# Tuning a minibinder against a metallo-beta-lactamase domain

The target is a metallo-beta-lactamase domain-containing protein from Nitrososphaerota.

Target sequence: MFVYHTPGHSKDSICLVGDGKIFSGDTLFVGNCGRIDLPGGSASELYHSLFDVLHSLDDNLVMYPGHDYGMAATSTIGNEKTTNPVMQKITEDSFVDRMGG

Starting binder: SYNMADIMLELVKRFPGQSFDRLIEAGQKVYRKMKAQGNFDPAREELERLLDEALDEVLAENQ

Here is the predicted structure of the unmutated complex.
Amino acid sequence: MFVYHTPGHSKDSICLVGDGKIFSGDTLFVGNCGRIDLPGGSASELYHSLFDVLHSLDDNLVMYPGHDYGMAATSTIGNEKTTNPVMQKITEDSFVDRMGG
Amino acid sequence: SYNMADIMLELVKRFPGQSFDRLIEAGQKVYRKMKAQGNFDPAREELERLLDEALDEVLAENQ
């Protein structure tokens, strides 16, 4: 069982990894990511959470998002690395510009 | 406020010997209870009550 600190949506955001699964909280959703426009949000922090932490994780991890998706809507880290627009690596400056912040 | 990752972390910490599959089932129940109450930021005592209640329900369902 591993806890990863993955700020971006909030300073306190985490991902929990265990038993071949990842609970991605508000950091990563199927086909999207957490909002960064609320208090405590940071596009730069989210960039590093996605590309320095989540990209390094096992492709086979089954992903459970933080809200409304924990029962039916699952994916894998490998699928999100391939198909999720926010997981397509670009420069940090470009990512921050794209996210509006 | 507590999302599913936060709830699962609390369950693992509170019930370290419990089956991970049962903790997932309990976590889903806690999430639904928080959603029904419109409160994803309960006080510590209420959070602990929700964790205990949800796991008790899961264990009863699997007897």

All structures and binding effects here are model predictions, and experiments might show something different.

## The binder's helices and the target's strands

Should Ile24Val/Gln28His be avoided? No, it is predicted to boost binding. In the binder's second helix, the smaller Val24 keeps the contact that isoleucine makes with target Phe23 but lets go of target Lys21. His28 rests against target Tyr64, whereas glutamine has no steady partner. Either substitution could account for the gain. This variant becomes the parent, the design on which further changes are made.

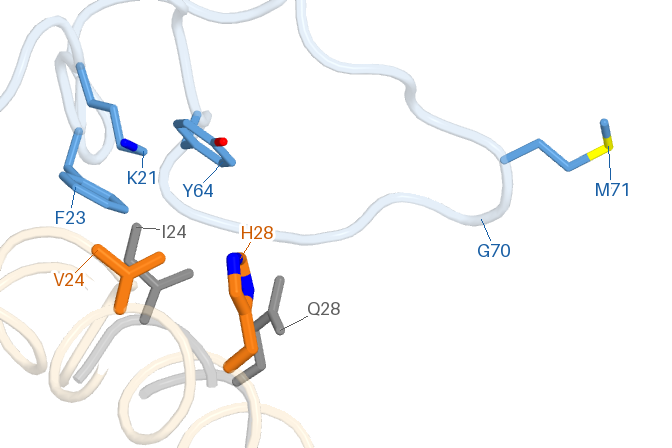
Ile24Val/Gln28His near target Lys21, Phe23 and Tyr64, with old side chains in gray, new ones in orange and target residues in blue. Dashes in these pictures mark polar contacts in a single prediction; the text follows the consensus of the predictions, so the two can differ.

Is Asn3Gln/Ala5Met/Met8Tyr/Tyr31Ser something I'd regret ordering? Probably, as predicted binding gets much worse. The binder shifts position. Its Asn3, in the N-terminal loop, hydrogen-bonds to target Asp26, but Gln3 lies against target Asp12 instead. Met5 and Tyr8 leave target Phe23 for Ile14 and nearby residues, Ser31 loses tyrosine's hydrogen bonds to target His67 and Asp68, and binder Met4 loses its backbone bond to target Gly66. The new contacts apparently cannot replace these polar anchors, and the parent stays.

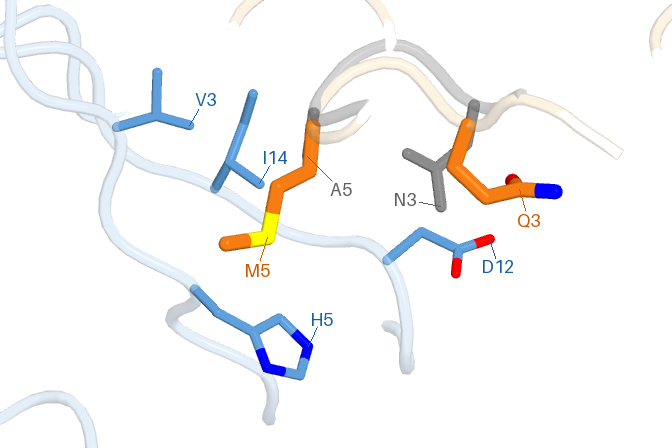
Asn3Gln and Ala5Met near target Val3, His5, Asp12 and Ile14, with the old binder laid onto the new pose.

Is Asn3Lys/Leu9Phe/Phe20Met/His28Asn a neutral change as far as binding goes? No, it is predicted to be highly detrimental. The variant cannot be placed on the target with confidence, so its contacts are unknown. In the parent, which is kept, Asn3 bonds to target Asp26, Leu9 and Phe20 both touch target Leu16, and His28 meets target Tyr64. Disturbing all these sites together may be too much.

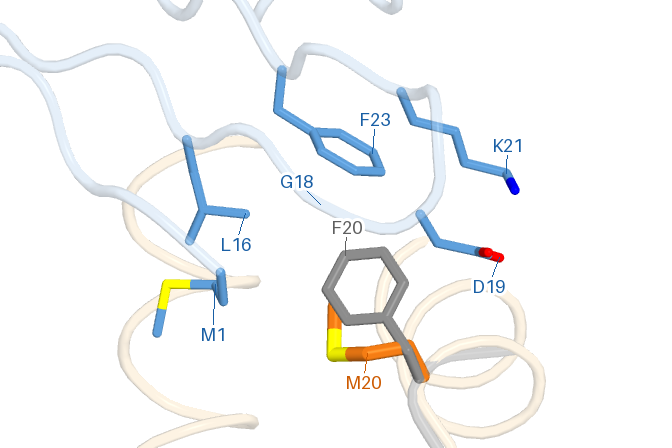
Phe20Met near target Leu16, Asp19 and Phe23, with the variant laid onto the earlier design's pose.

What happens to binding when the binder carries Ala5Leu/Phe20Leu/Phe40Tyr/Arg44Asp? It is predicted to improve. In the first helix, Ala5 reaches only target Phe23, while Leu5 also covers Ile14, Leu16 and Gly25, a largely nonpolar patch well suited to leucine. Leu20 trades phenylalanine's contacts with target Leu16, Gly18 and Asp19 for Met1 and Lys21, keeping Phe23. The loop residue Tyr40 gains a contact with target His67, and position 44 stays clear of the target. The credit cannot be divided from this variant alone, and all four substitutions pass into the new parent.

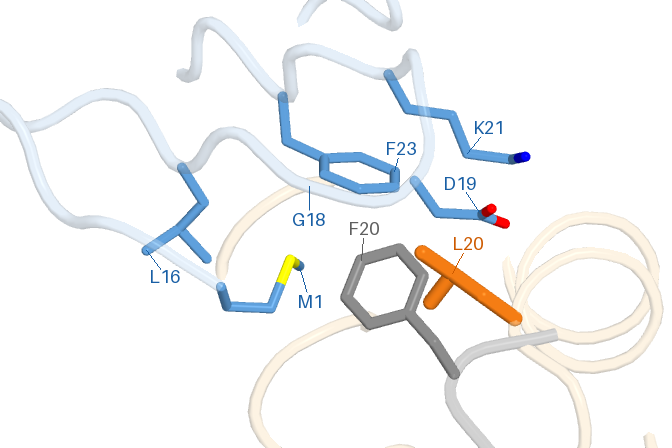
Phe20Leu near target Met1, Leu16, Asp19, Lys21 and Phe23.

## Around target Phe23 and Tyr64

Should His28Gln be avoided? No, the prediction is stronger binding. Histidine leans on target Tyr64, while the restored glutamine only grazes Tyr64 and Thr74, so the contacts do not explain the gain. The result hints that Ile24Val was the useful half of the earlier pair, although the surrounding residues have changed since. The parent now carries Gln28.

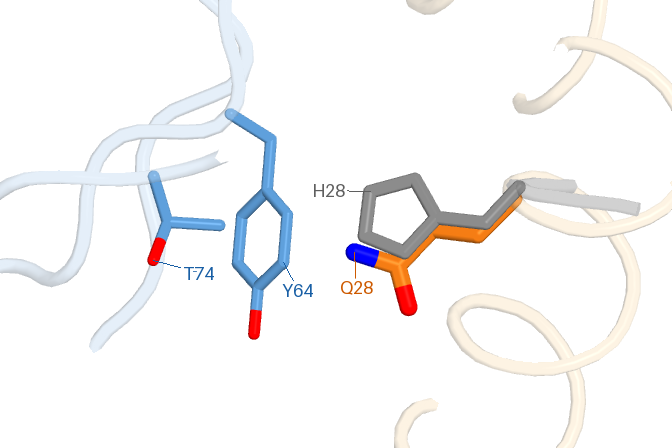
His28Gln beside target Tyr64 and Thr74.

Would I regret ordering Asn3Ile/Met4Gln/Leu9Met/Leu20Asp? Very likely, since modelled binding falls steeply. Ile3 stays against target Gly66 and His67 but cannot hydrogen-bond to Asp26, and Gln4 loses the backbone bond to target Gly66. Met9 spreads from target Leu16 to Val3 and Ile14. Asp20 bonds to the backbone of target Met1, yet brings a negative charge beside target Asp19. Lost anchors and charge repulsion are both plausible causes, and the variant is set aside.

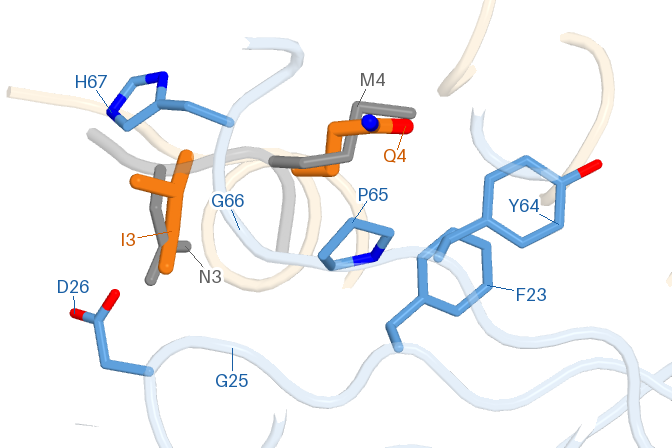
Asn3Ile and Met4Gln near target Asp26, Gly66 and His67.

Does Leu5Ala/Asp6Val/Val24Ile/Gln28Lys leave binding as it is? No, it is expected to do a great deal of harm. Ala5 retreats from the nonpolar patch and touches only target Phe23. Val6 picks up target Ile14, Lys28 reaches target Tyr69, and Ile24 has the same partners as valine. Binder Tyr40 also parts from target His67. The shrunken side chain at position 5 is a reasonable suspect, though it is not isolated here. The parent is unchanged.

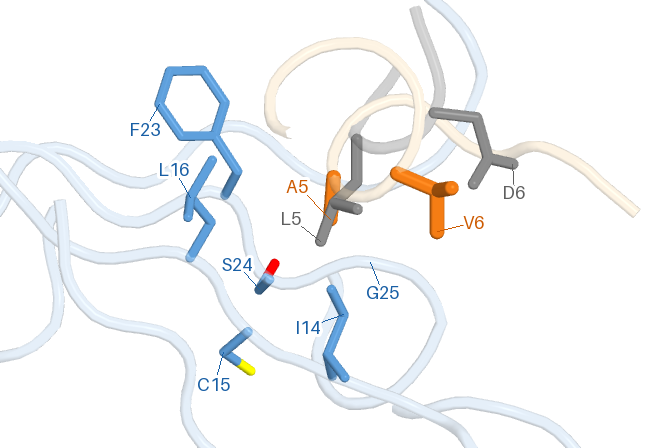
Leu5Ala and Asp6Val near target Ile14, Leu16, Phe23 and Gly25.

How does binding respond to Leu5Ala/Asp6Pro/Leu20Met/Tyr31Glu? It is predicted to deteriorate sharply. Ala5 again keeps only target Phe23, and Glu31 exchanges tyrosine's hydrogen bonds for a like charge near target Asp68. Pro6 has no steady target contact but may strain the first helix. Met20 adds target Met1 and Asp19 to the Lys21 contact, apparently without making up the loss. None of these is carried forward.

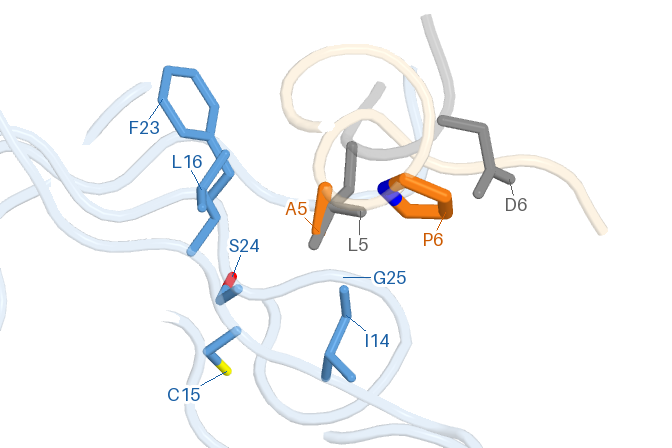
Leu5Ala and Asp6Pro near target Ile14, Leu16, Phe23 and Gly25.

Is Val24Leu one to avoid? Yes, predicted binding drops. Leucine touches the same target residues as valine, namely Lys21, Phe23 and Tyr64, while binder Leu20 moves from target Lys21 to Asp19. The larger side chain may nudge the second helix out of its best position, which would fit the earlier gain when isoleucine gave way to valine. Val24 remains.

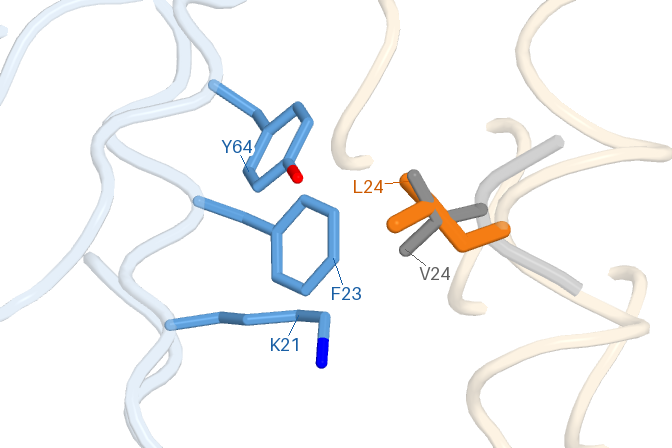
Val24Leu against target Lys21, Phe23 and Tyr64.

## The target loop at His67 and Asp68

Is Tyr31Ala an order I'd regret? Probably, because computed binding gets worse. Tyr31, in the binder's second helix, lies against target His67 and hydrogen-bonds both to it and to the backbone of Asp68. Alanine makes no steady contact, and binder Asn3 and Tyr40 lose touch with His67 too. This suggests that the tyrosine helps organize the whole corner of the interface, and the parent keeps it.

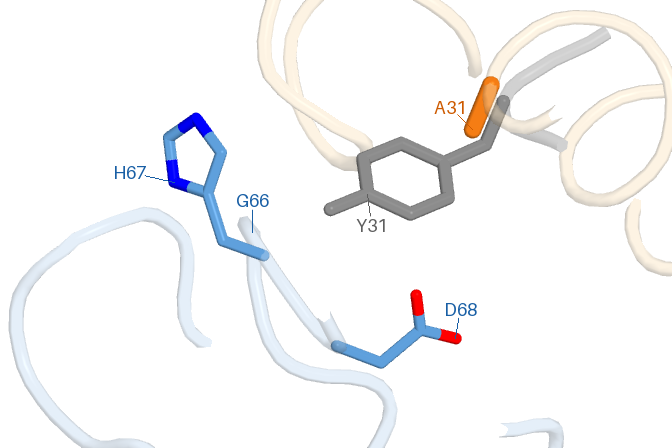
Tyr31Ala beside target Gly66, His67 and Asp68.

Is Tyr31Lys neutral for binding? No, it is predicted to be detrimental. A positive charge might seem a good match for target Asp68, but the lysine merely brushes it and reproduces none of tyrosine's hydrogen bonds. Binder Lys35 also loses its bond to the Asp68 backbone, and Tyr40 leaves target His67. Charge seems a poor replacement for a well-placed ring and hydroxyl, so Tyr31 stays.

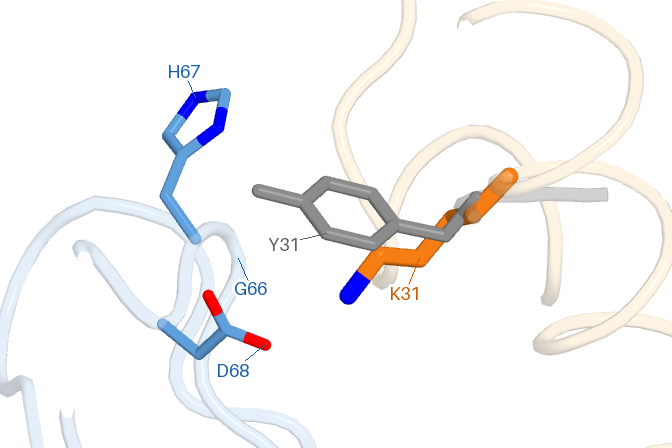
Tyr31Lys beside target Gly66, His67 and Asp68.

## The first helix and its partners across the interface

What happens to binding with Leu5Ala alone? The model has it weakening. Alanine holds on to target Phe23 but gives up Ile14, Leu16 and Gly25, and new contacts from binder Asn3 and Val12 do not compensate. Leucine is retained, and it probably supplied part of the gain when it was introduced. The drop is smaller than in the combined variants containing Leu5Ala, so their other substitutions likely did harm too.

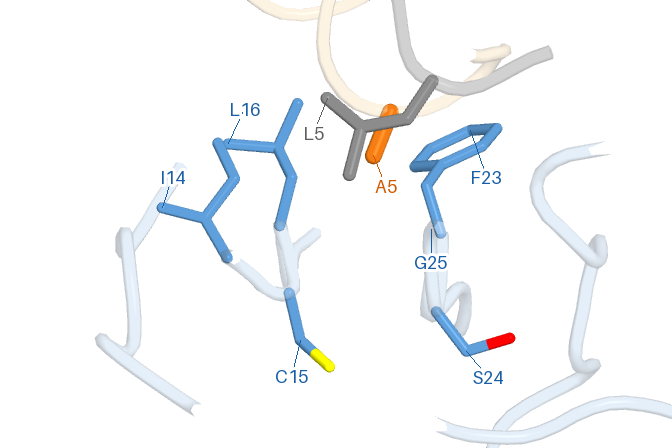
Leu5Ala over target Ile14, Leu16, Phe23 and Gly25.

Should Leu5Thr/Met8Lys/Asp21Asn/Tyr31Trp be avoided? Yes, predicted binding collapses. No reliable bound arrangement emerges, so only the parent's contacts offer clues. Threonine and lysine put polar groups where Leu5 and Met8 cover target Phe23. Asparagine removes the charge that sits near target Asp19, but that charge also forms a salt bridge with target Lys21. Tryptophan is bulkier than Tyr31 and lacks its hydroxyl. Any of these could contribute, and the parent stands.

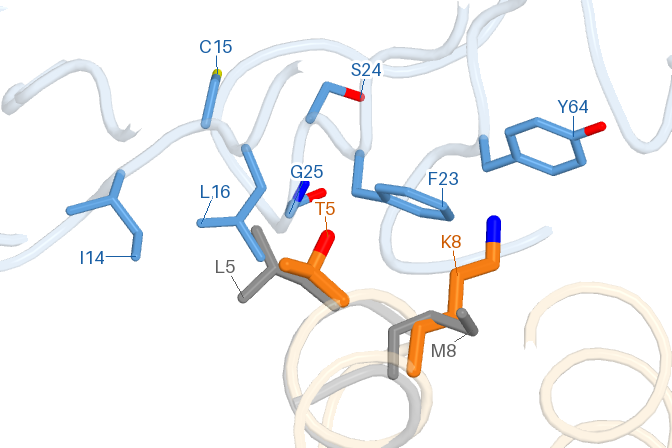
Leu5Thr and Met8Lys near target Ile14, Leu16, Phe23 and Tyr64, with the variant laid onto the earlier design's pose.

Would ordering Leu9Ile/Lys35Pro be a cause for regret? Probably, as binding is expected to decline. Ile9 touches target Leu16 just as leucine does. Pro35 loses lysine's hydrogen bond to the backbone of target Asp68 and, lacking a backbone NH, may distort the second helix. Binder Leu5 and Tyr40 also slip off target Phe23 and His67, respectively. Proline is the likelier cause, but neither substitution is tested alone and neither is kept.

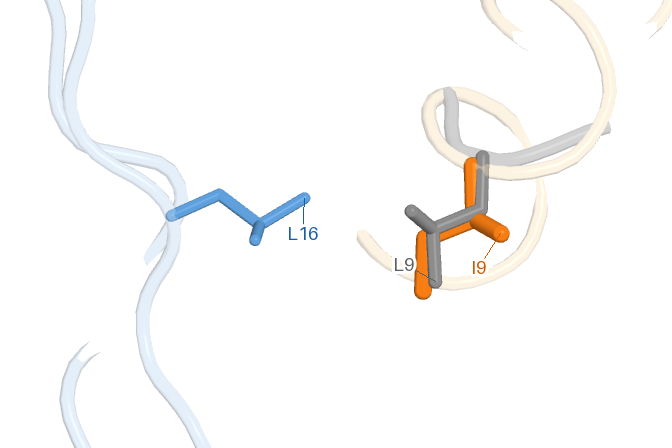
Leu9Ile beside target Leu16.

## The binder's N-terminal loop

Is Asn3Phe a neutral change? No, it is predicted to be severely detrimental. Asparagine hydrogen-bonds to target Asp26 while nestling against Gly66 and His67, and phenylalanine keeps only the Gly66 contact. A large nonpolar ring has no suitable donor for the carboxylate and probably fits this polar site badly. The parent retains Asn3.

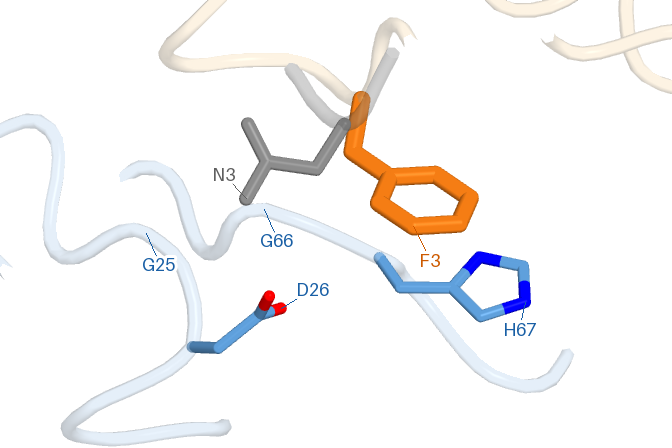
Asn3Phe near target Gly25, Asp26, Gly66 and His67.

What becomes of binding when the binder carries Asn3Tyr? In the prediction, it deteriorates greatly. Tyrosine has a hydroxyl to offer, yet it too touches only target Gly66 and makes no bond to Asp26. Binder Lys35 also loses its bond to the backbone of target Asp68. The site appears to need a donor at asparagine's short reach, so this variant is dropped as well.

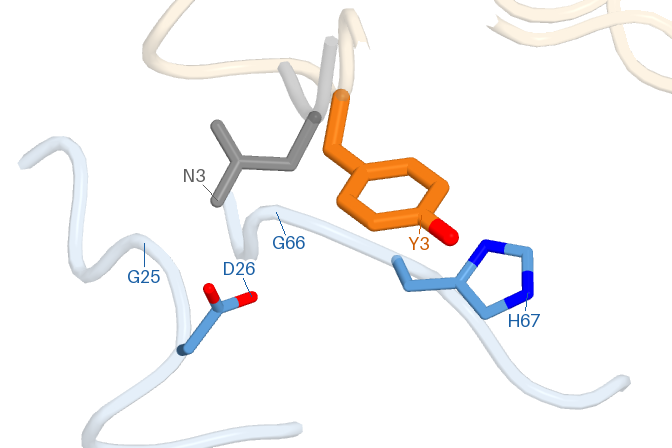
Asn3Tyr near target Gly25, Asp26, Gly66 and His67.

## The interface as a whole

The best design is the parent established by His28Gln. It differs from the start by Ala5Leu/Phe20Leu/Ile24Val/Phe40Tyr/Arg44Asp, has a confidently modelled interface, and is predicted to bind far better.

Final binder: SYNMLDIMLELVKRFPGQSLDRLVEAGQKVYRKMKAQGNYDPADEELERLLDEALDEVLAENQ

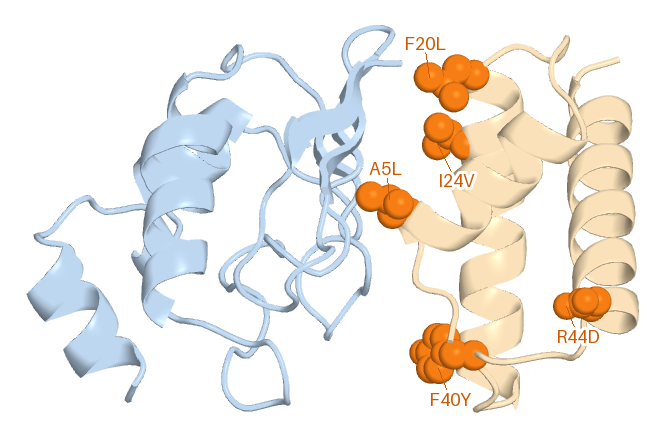
The final complex, with the target in pale blue, the binder in pale orange and the side chains that differ from the start as orange spheres.

The predictions favor a binder that pairs precise hydrogen bonds to the target's loops with well-fitted nonpolar side chains on its strands. On the loop side, they favor Asn3 for target Asp26, a backbone bond from position 4 to target Gly66, and Tyr31 for target His67 and Asp68. Binder Lys35 and Tyr40 support that corner, though neither is tested alone.

On the strands, they favor leucine at position 5 to cover target Ile14, Leu16 and Phe23, with Met8 and Leu9 alongside, and a compact valine at position 24. Binder Leu20 and Asp21 meet target Lys21, with their individual value unresolved, and glutamine is preferred to histidine at position 28.

The clearest things to avoid are aromatic rings at position 3, alanine at 5, leucine at 24, and alanine or lysine at 31. On weaker evidence from combined substitutions, the predictions also discourage prolines in the helices, polar side chains over target Phe23, and new negative charges beside target Asp19 or Asp68.